# Editing a minibinder against a bacterial transcriptional activator ligand binding domain protein

The target was a bacterial transcriptional activator ligand binding domain protein.

Target sequence: MPAAGRVDQEVTMQIDVREQPTRTVAVVRREVRMDELSAFYDTAYGEVERAVAEAGGQVVGTAVGWYHGMPTDMVDVAAGFPVEGLDAGPLAGRVEVVEMPGGRALVALYVGPYDGLGAAWQEVEERRAQDGTDGRGDFWEEYVTDPDPDGDPAANETLLVLPLR

Starting minibinder: RRREVIAEVLRVRDPRRAARYLAVIQDYLERRGRQAEYRWLARLVERNRDDPQQVLPQYFFWRFRFSPPSDELVELLRRVR

Backbone model:
């Protein structure tokens, strides 16, 4: 029998190791100043949707924020959607179609306001460390609920994906 | 102006100066009763004990990428030596 349980956790988030599919995504990818990220998101997703429609493709999933490394004062981010019906390569404007590699990943669904994402990611990182695995170096969020300025932020659902080596 | 302060904080390379920035943030959070955020930051600091300058971009990314820090916090950071 355990001598003492952990007394301290309010963890409600289930973290699983899953095999993620490789997906074709249409994105705008930029290295963006930390203080310009919100503005980047405000325009990028619409730009992607328009370019995909103009090219005759189809959006087939939720919005993705895909980060390509540890942030500095600059953030290497790709914003967009999974798509079908398009070949890899450039579309209109700044939009490009690329593969988002799948593979083994830690996956968790976070329910709550966006200012709690840091704590949620810390739980994922702690699980990675407990498992003794290495991260691939990139990570992404899937915004399962659509942003709604009139909605309840506590009801937001965000899927956290940490690819492993 | 805010932009310049934030940029300076995020680009710090001196571990001692990074630690001073973090101490200011932690004190701010504690004084404001932000205990969950304080604990979260404290864990991040502990995991990066050897490289405290790595904590600041991560904290700002996860905490402030969707809404900016308060004017009070920015002013406290501006005054760090």
């Amino acid at each position: 029998m355990p001598a003492a349980g952990r007394v301290d956790q309010e963890v409600t988030m289930q973290i699983d190791v899953r095999e993620q599919p490789t997906r074709t995504v249409a994105v705008v990818r930029r290295e963006v100043r930390m203080d310009e990220l919100s503005a980047f998101y405000d325009t990028a997703y619409g730009e992607v949707e328009r370019a995909v429609a103009e090219a005759g493709g189809q959006v087939v999933g939720t919005a993705v924020g895909w980060y390509h490394g540890m942030p500095t004062d600059m953030v290497d981010v790709a914003a967009g959607f999974p798509v079908e019906g398009l070949d890899a390569g450039p579309l209109a404007g700044r939009v490009e179609v690329v593969e988002m590699p799948g593979g083994r990943a830690l996956v968790a669904l976070y329910v709550g306001p966006y200012d709690g994402l840091g704590a949620a990611w810390q739980e994922v990182e702690e699980r990675r460390a407990q498992d003794g695995t290495d991260g691939r170096g990139d990570f992404w969020e899937e915004y399962v609920t659509d942003p709604d300025p009139d909605g309840d932020p506590a009801a937001n659902e965000t899927l956290l994906v940490l690819p492993l080596r | 102006r805010r932009r310049e302060v934030i940029a300076e904080v995020l680009r710090v390379r001196d571990p001692r100066r990074a630690a001073r920035y973090l101490a200011v943030i932690q004190d701010y959070l504690e004084r404001r009763g932000r205990q969950a955020e304080y604990r979260w930051l404290a864990r991040l600091v502990e995991r990066n004990r050897d490289d405290p300058q790595q904590v600041l971009p991560q904290y700002f990314f996860w905490r402030f990428r969707f809404s900016p820090p308060s004017d009070e916090l920015v002013e406290l950071l501006r005054r760090v030596r």

Nothing was measured in the lab: structures and outcomes alike were computed predictions.

## F61W, R63Y and R65S

We began with F61W, R63Y and R65S, and predicted binding was far weaker. The binder's F61 had nestled among target residues M34, L37, Y67, P71, V75 and F139. Its R65 had bonded to the target's Y67 and E141, while R63 only grazed the target. The variant could not be placed reliably, so crowding by tryptophan and the loss of arginine's bonds remained conjectures. The start stayed the incumbent, our best design so far.

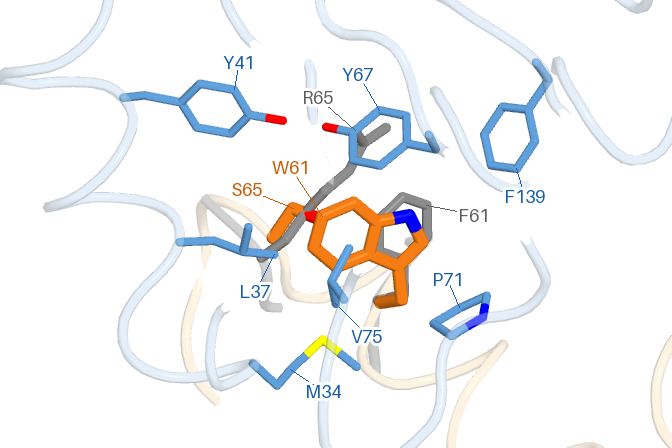
F61W and R65S laid onto the earlier pose near target M34, Y67 and F139, with old side chains gray, new ones orange and target residues blue. Each close-up shows one of several predicted models, with close polar atoms joined by dashes; the text follows the consensus of the predictions, so the two can differ.

## F60R and F61W

Next came F60R with F61W, a much poorer predicted binder, which was discarded. Again no trustworthy pose emerged. The shared tryptophan suggested a pocket too tight for a double ring, but this step also put a charge at binder position 60, beside the target's nonpolar M34.

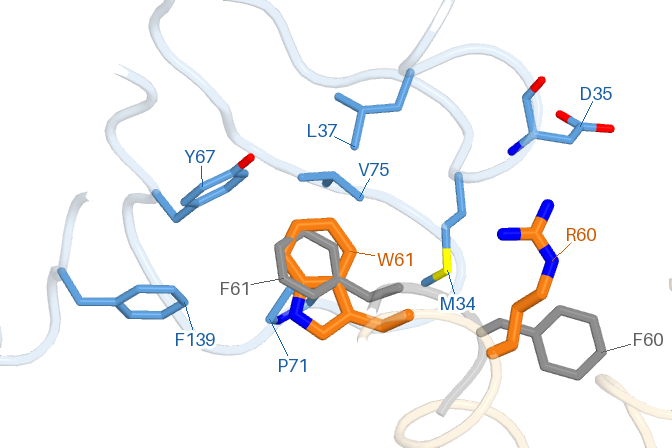
F60R and F61W near target M34, L37 and Y67.

## I6V and R47N

I6V with R47N was predicted to strengthen binding, and the pair entered the incumbent. On the binder's first helix, V6 just brushed the target's D35. On the third, N47 gave up arginine's salt bridge to target E125 and found no lasting partner. These contacts did not explain the gain, but that bridge was evidently dispensable.

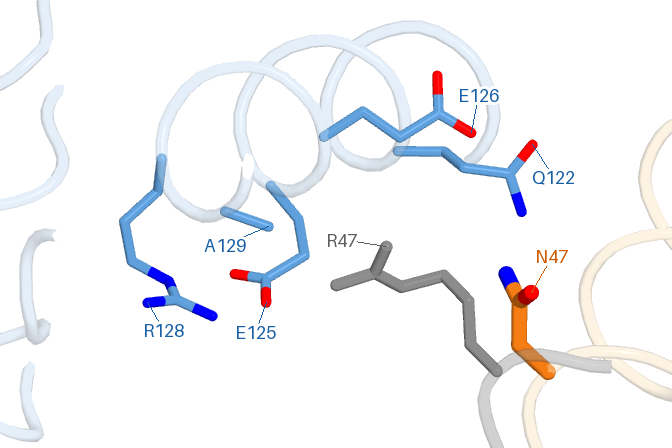
R47N near target Q122, E125 and E126.

## W40F

For W40F alone, the predicted effect was positive, and we kept it. Tryptophan had lain against the target's helix at G118, A119 and Q122, hydrogen bonding to the G118 backbone. Phenylalanine covered the same residues and traded that bond for one from its own backbone to Q122. The binder's R63 also gained a salt bridge to target D115. Glycine and alanine leave a flat patch on a helix, and the smaller ring perhaps settled onto it more comfortably.

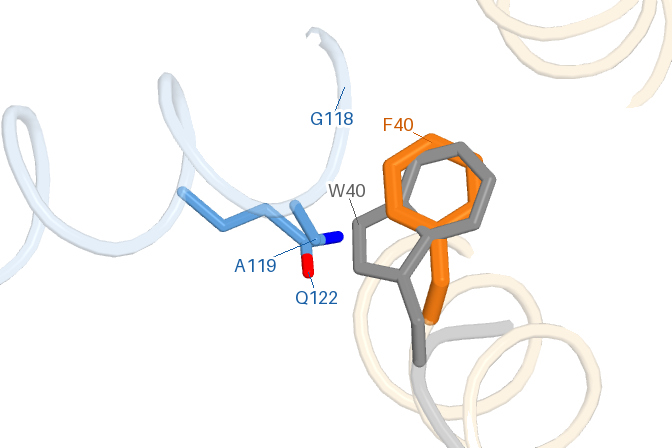
W40F beside target G118, A119 and Q122.

## F66H

The single replacement F66H was predicted to be strongly deleterious and was dropped. In the loop after the binder's fourth helix, F66 had rested against the target's Y41, Y114 and Y143. Histidine kept those neighbours and even added hydrogen bonds to target E141 and Y143, although binder P57 lost touch with target T72. Burying a polar ring means stripping water from it, and the new bonds probably failed to repay that cost.

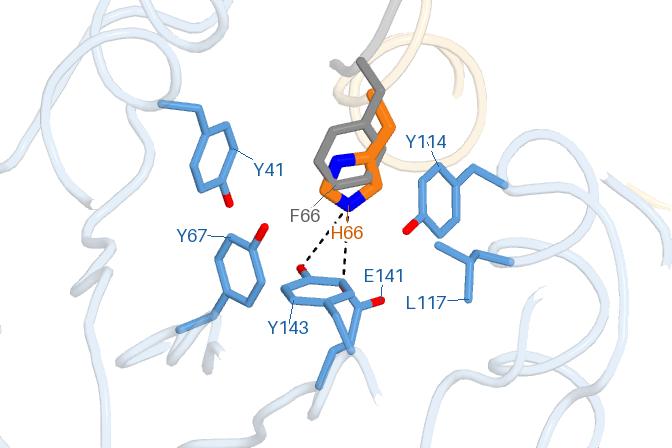
F66H among target Y41, Y114, E141 and Y143.

## E37Q and L44H

With E37Q and L44H, both in the binder's third helix, predicted binding was weaker, so the incumbent stood. Q37 gained a hydrogen bond to the target's D115, and H44, like leucine, only skimmed target Q122. Nothing in those contacts accounted for the decline.

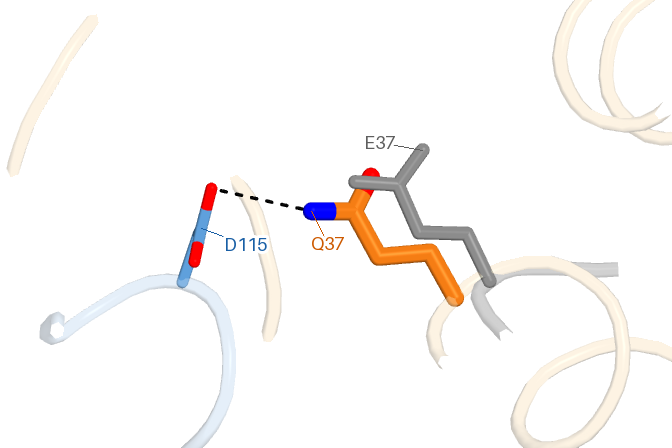
E37Q beside target D115.

## A7I, W62Y and S67H

Combining A7I, W62Y and S67H gave a better predicted binder, our new incumbent. Where alanine had hardly reached, I7 pressed against the target's R33 and D35. Nearby, binder R3 gained packing with target D35, and L10 and R11 with target D73. Y62 retained the target's G118 and W121 but let go of L117 and F139, while H67 made no lasting contact. A snugger first helix was a plausible explanation, though no replacement was tested alone.

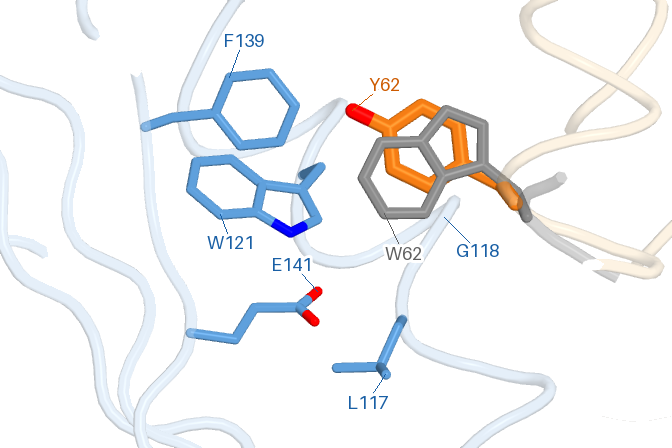
W62Y near target L117, G118, W121 and F139.

## I7A and R43E

I7A with R43E was predicted to weaken binding greatly, and neither was kept. Returning to alanine left binder position 7 only faintly touching the target's R33. E43 still lay against target Q122, but arginine's salt bridge to target E126 gave way to two neighbouring negative charges. Lost packing and repulsion could both have contributed.

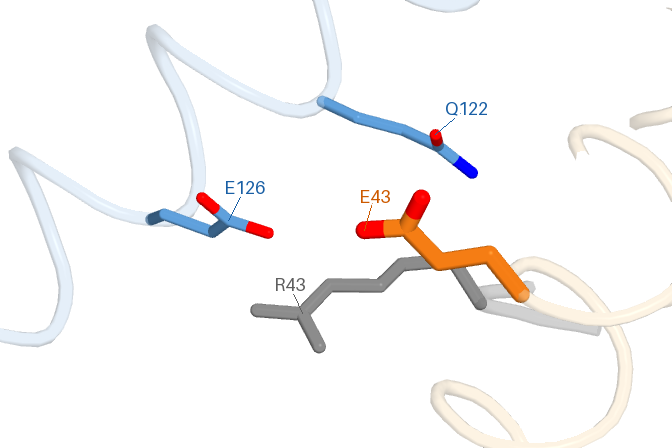
R43E beside target Q122 and E126.

## I7A, P57D and Q58F

For I7A, P57D and Q58F, the predicted effect was strongly negative, leaving the incumbent in place. On the binder's fourth helix, D57 still met the target's T72, and F58 added target P71 to glutamine's contact with M70. Shortening I7 again cost packing, and exchanging rigid proline for an acid near the target's D73 may have hurt too.

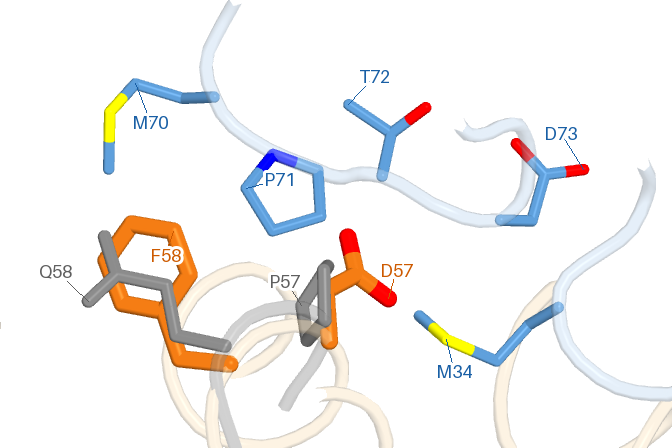
P57D and Q58F near target M70, P71, T72 and D73.

## I7L and R65T

Predicted binding was much weaker with I7L and R65T, so we set them aside. Leucine, branched differently from isoleucine, only grazed the target's R33, D35 and D73. T65 kept its contact with target L37 but lost the backbone hydrogen bond with S38, the hydrogen bond to Y67 and the salt bridge to E141. Threonine was presumably too short to reach the last two, and it carried no charge.

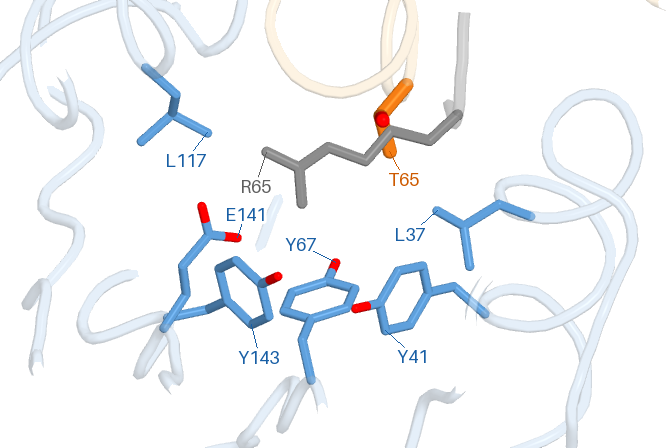
R65T near target L37, Y67 and E141.

## F40I, R43I and Y62I

The three replacements F40I, R43I and Y62I made a far poorer predicted binder and were rejected. They removed both binder rings flanking the target's G118, along with the charge that had paired with target E126. Isoleucine is hydrophobic but offers no flat face, which may have mattered. Without a dependable pose, its contacts were unknown.

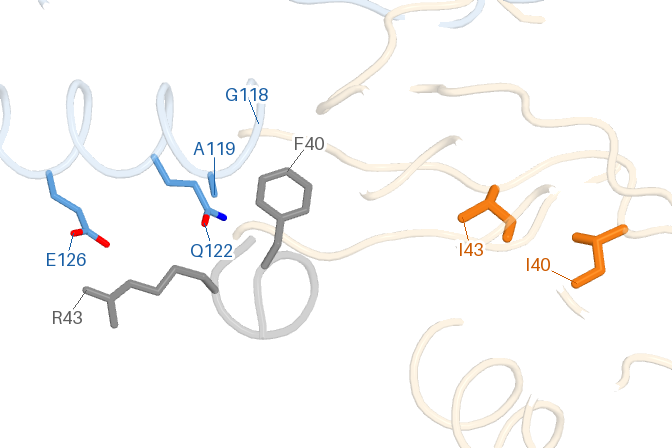
F40I and R43I laid onto the earlier pose near target G118, A119, Q122 and E126.

## L44M

On its own, L44M was predicted to be deleterious, and leucine stayed. Both side chains made only glancing contact with the target's Q122, yet binder I7 lost its packing with target R33, and binder R65 with target L37. The effect therefore looked indirect: perhaps leucine helped hold the binder's helices in position.

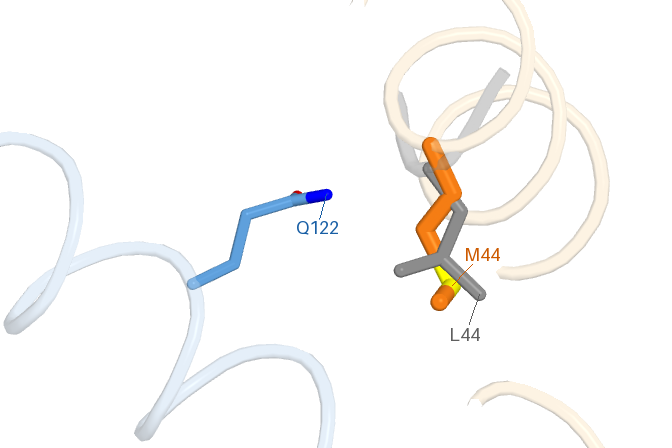
L44M beside target Q122.

## R11H and L44T

Pairing R11H with L44T was predicted to weaken binding sharply, and the incumbent was retained. The binder's R11 had formed a salt bridge with target D73, which the shorter, mostly uncharged histidine would struggle to match. Threonine, a poorer helix former, may also have disturbed leucine's supporting role. No credible pose was available to check either idea.

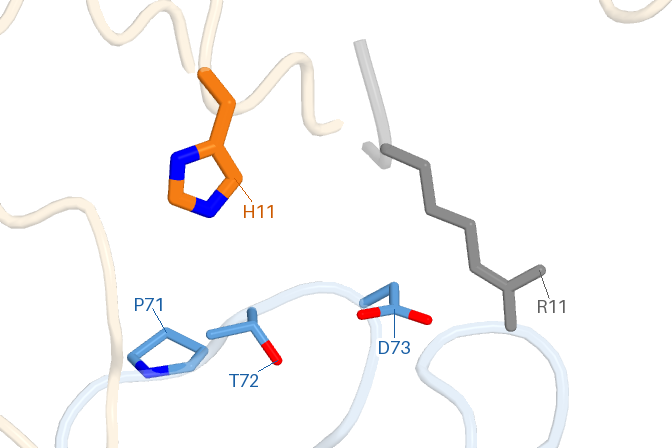
R11H laid onto the earlier pose near target P71, T72 and D73.

## Q54L and F61M

Q54L with F61M had a large negative predicted effect and was not carried forward. L54 lost glutamine's contact with the target's M70. M61 still reached target M34, Y67, P71 and F139, but no longer V75. Together with the tryptophan variants, this suggested a pocket suited to phenylalanine's size and shape, although position 61 was never changed alone.

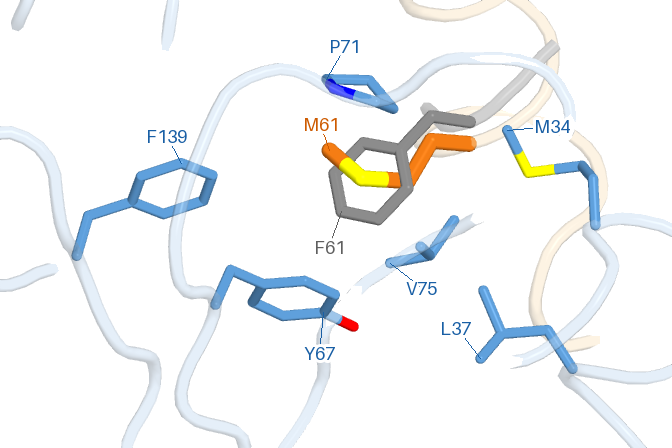
F61M among target M34, Y67, P71, V75 and F139.

## F40M, Q54M and R65I

With F40M, Q54M and R65I, predicted binding was far weaker, and the incumbent held. M40 kept only the target's A119, while M54 lost target M70. I65, like threonine, touched target L37 but made none of arginine's polar bonds. New contacts elsewhere, including a salt bridge from binder E4 to target R33, apparently could not compensate.

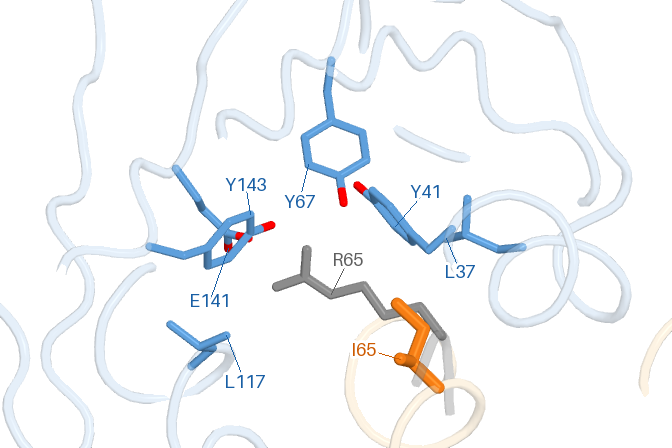
R65I near target L37, Y67 and E141.

## The design and its target

The best design carried I6V, A7I, W40F, R47N, W62Y and S67H. It was a far better predicted binder than the start, with a confidently modelled interface.

Final sequence: RRREVVIEVLRVRDPRRAARYLAVIQDYLERRGRQAEYRFLARLVENNRDDPQQVLPQYFFYRFRFHPPSDELVELLRRVR

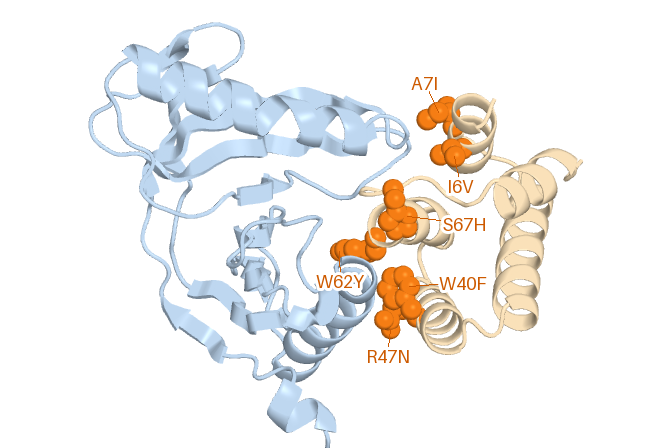
The final complex, with the target pale blue, the binder pale orange and side chains that differ from the start as orange spheres.

So what did this target want? The predictions favored well-fitted aromatic rings: binder F40 over the target's G118 and A119, F61 in the pocket around target M34, Y67 and F139, and F66 against the target's tyrosines. Binder Y62 sat by target G118 and W121. Single replacements supported phenylalanine at 40 and 66, and leucine at 44; the other preferences rested on combined changes.

Around those rings, the predictions favored binder arginines facing target acids: R11 with D73, R43 with E126, and R65 with E141. They also favored binder I7 against target R33 and D35, and binder Q54, P57 and Q58 along the target's M70 to T72 loop.

They argued against a polar ring at binder position 66, an acid facing target E126, nonaromatic side chains at 40, tryptophan or methionine at 61, and shorter, uncharged residues at 65. Extra hydrogen bonds alone did not guarantee stronger predicted binding.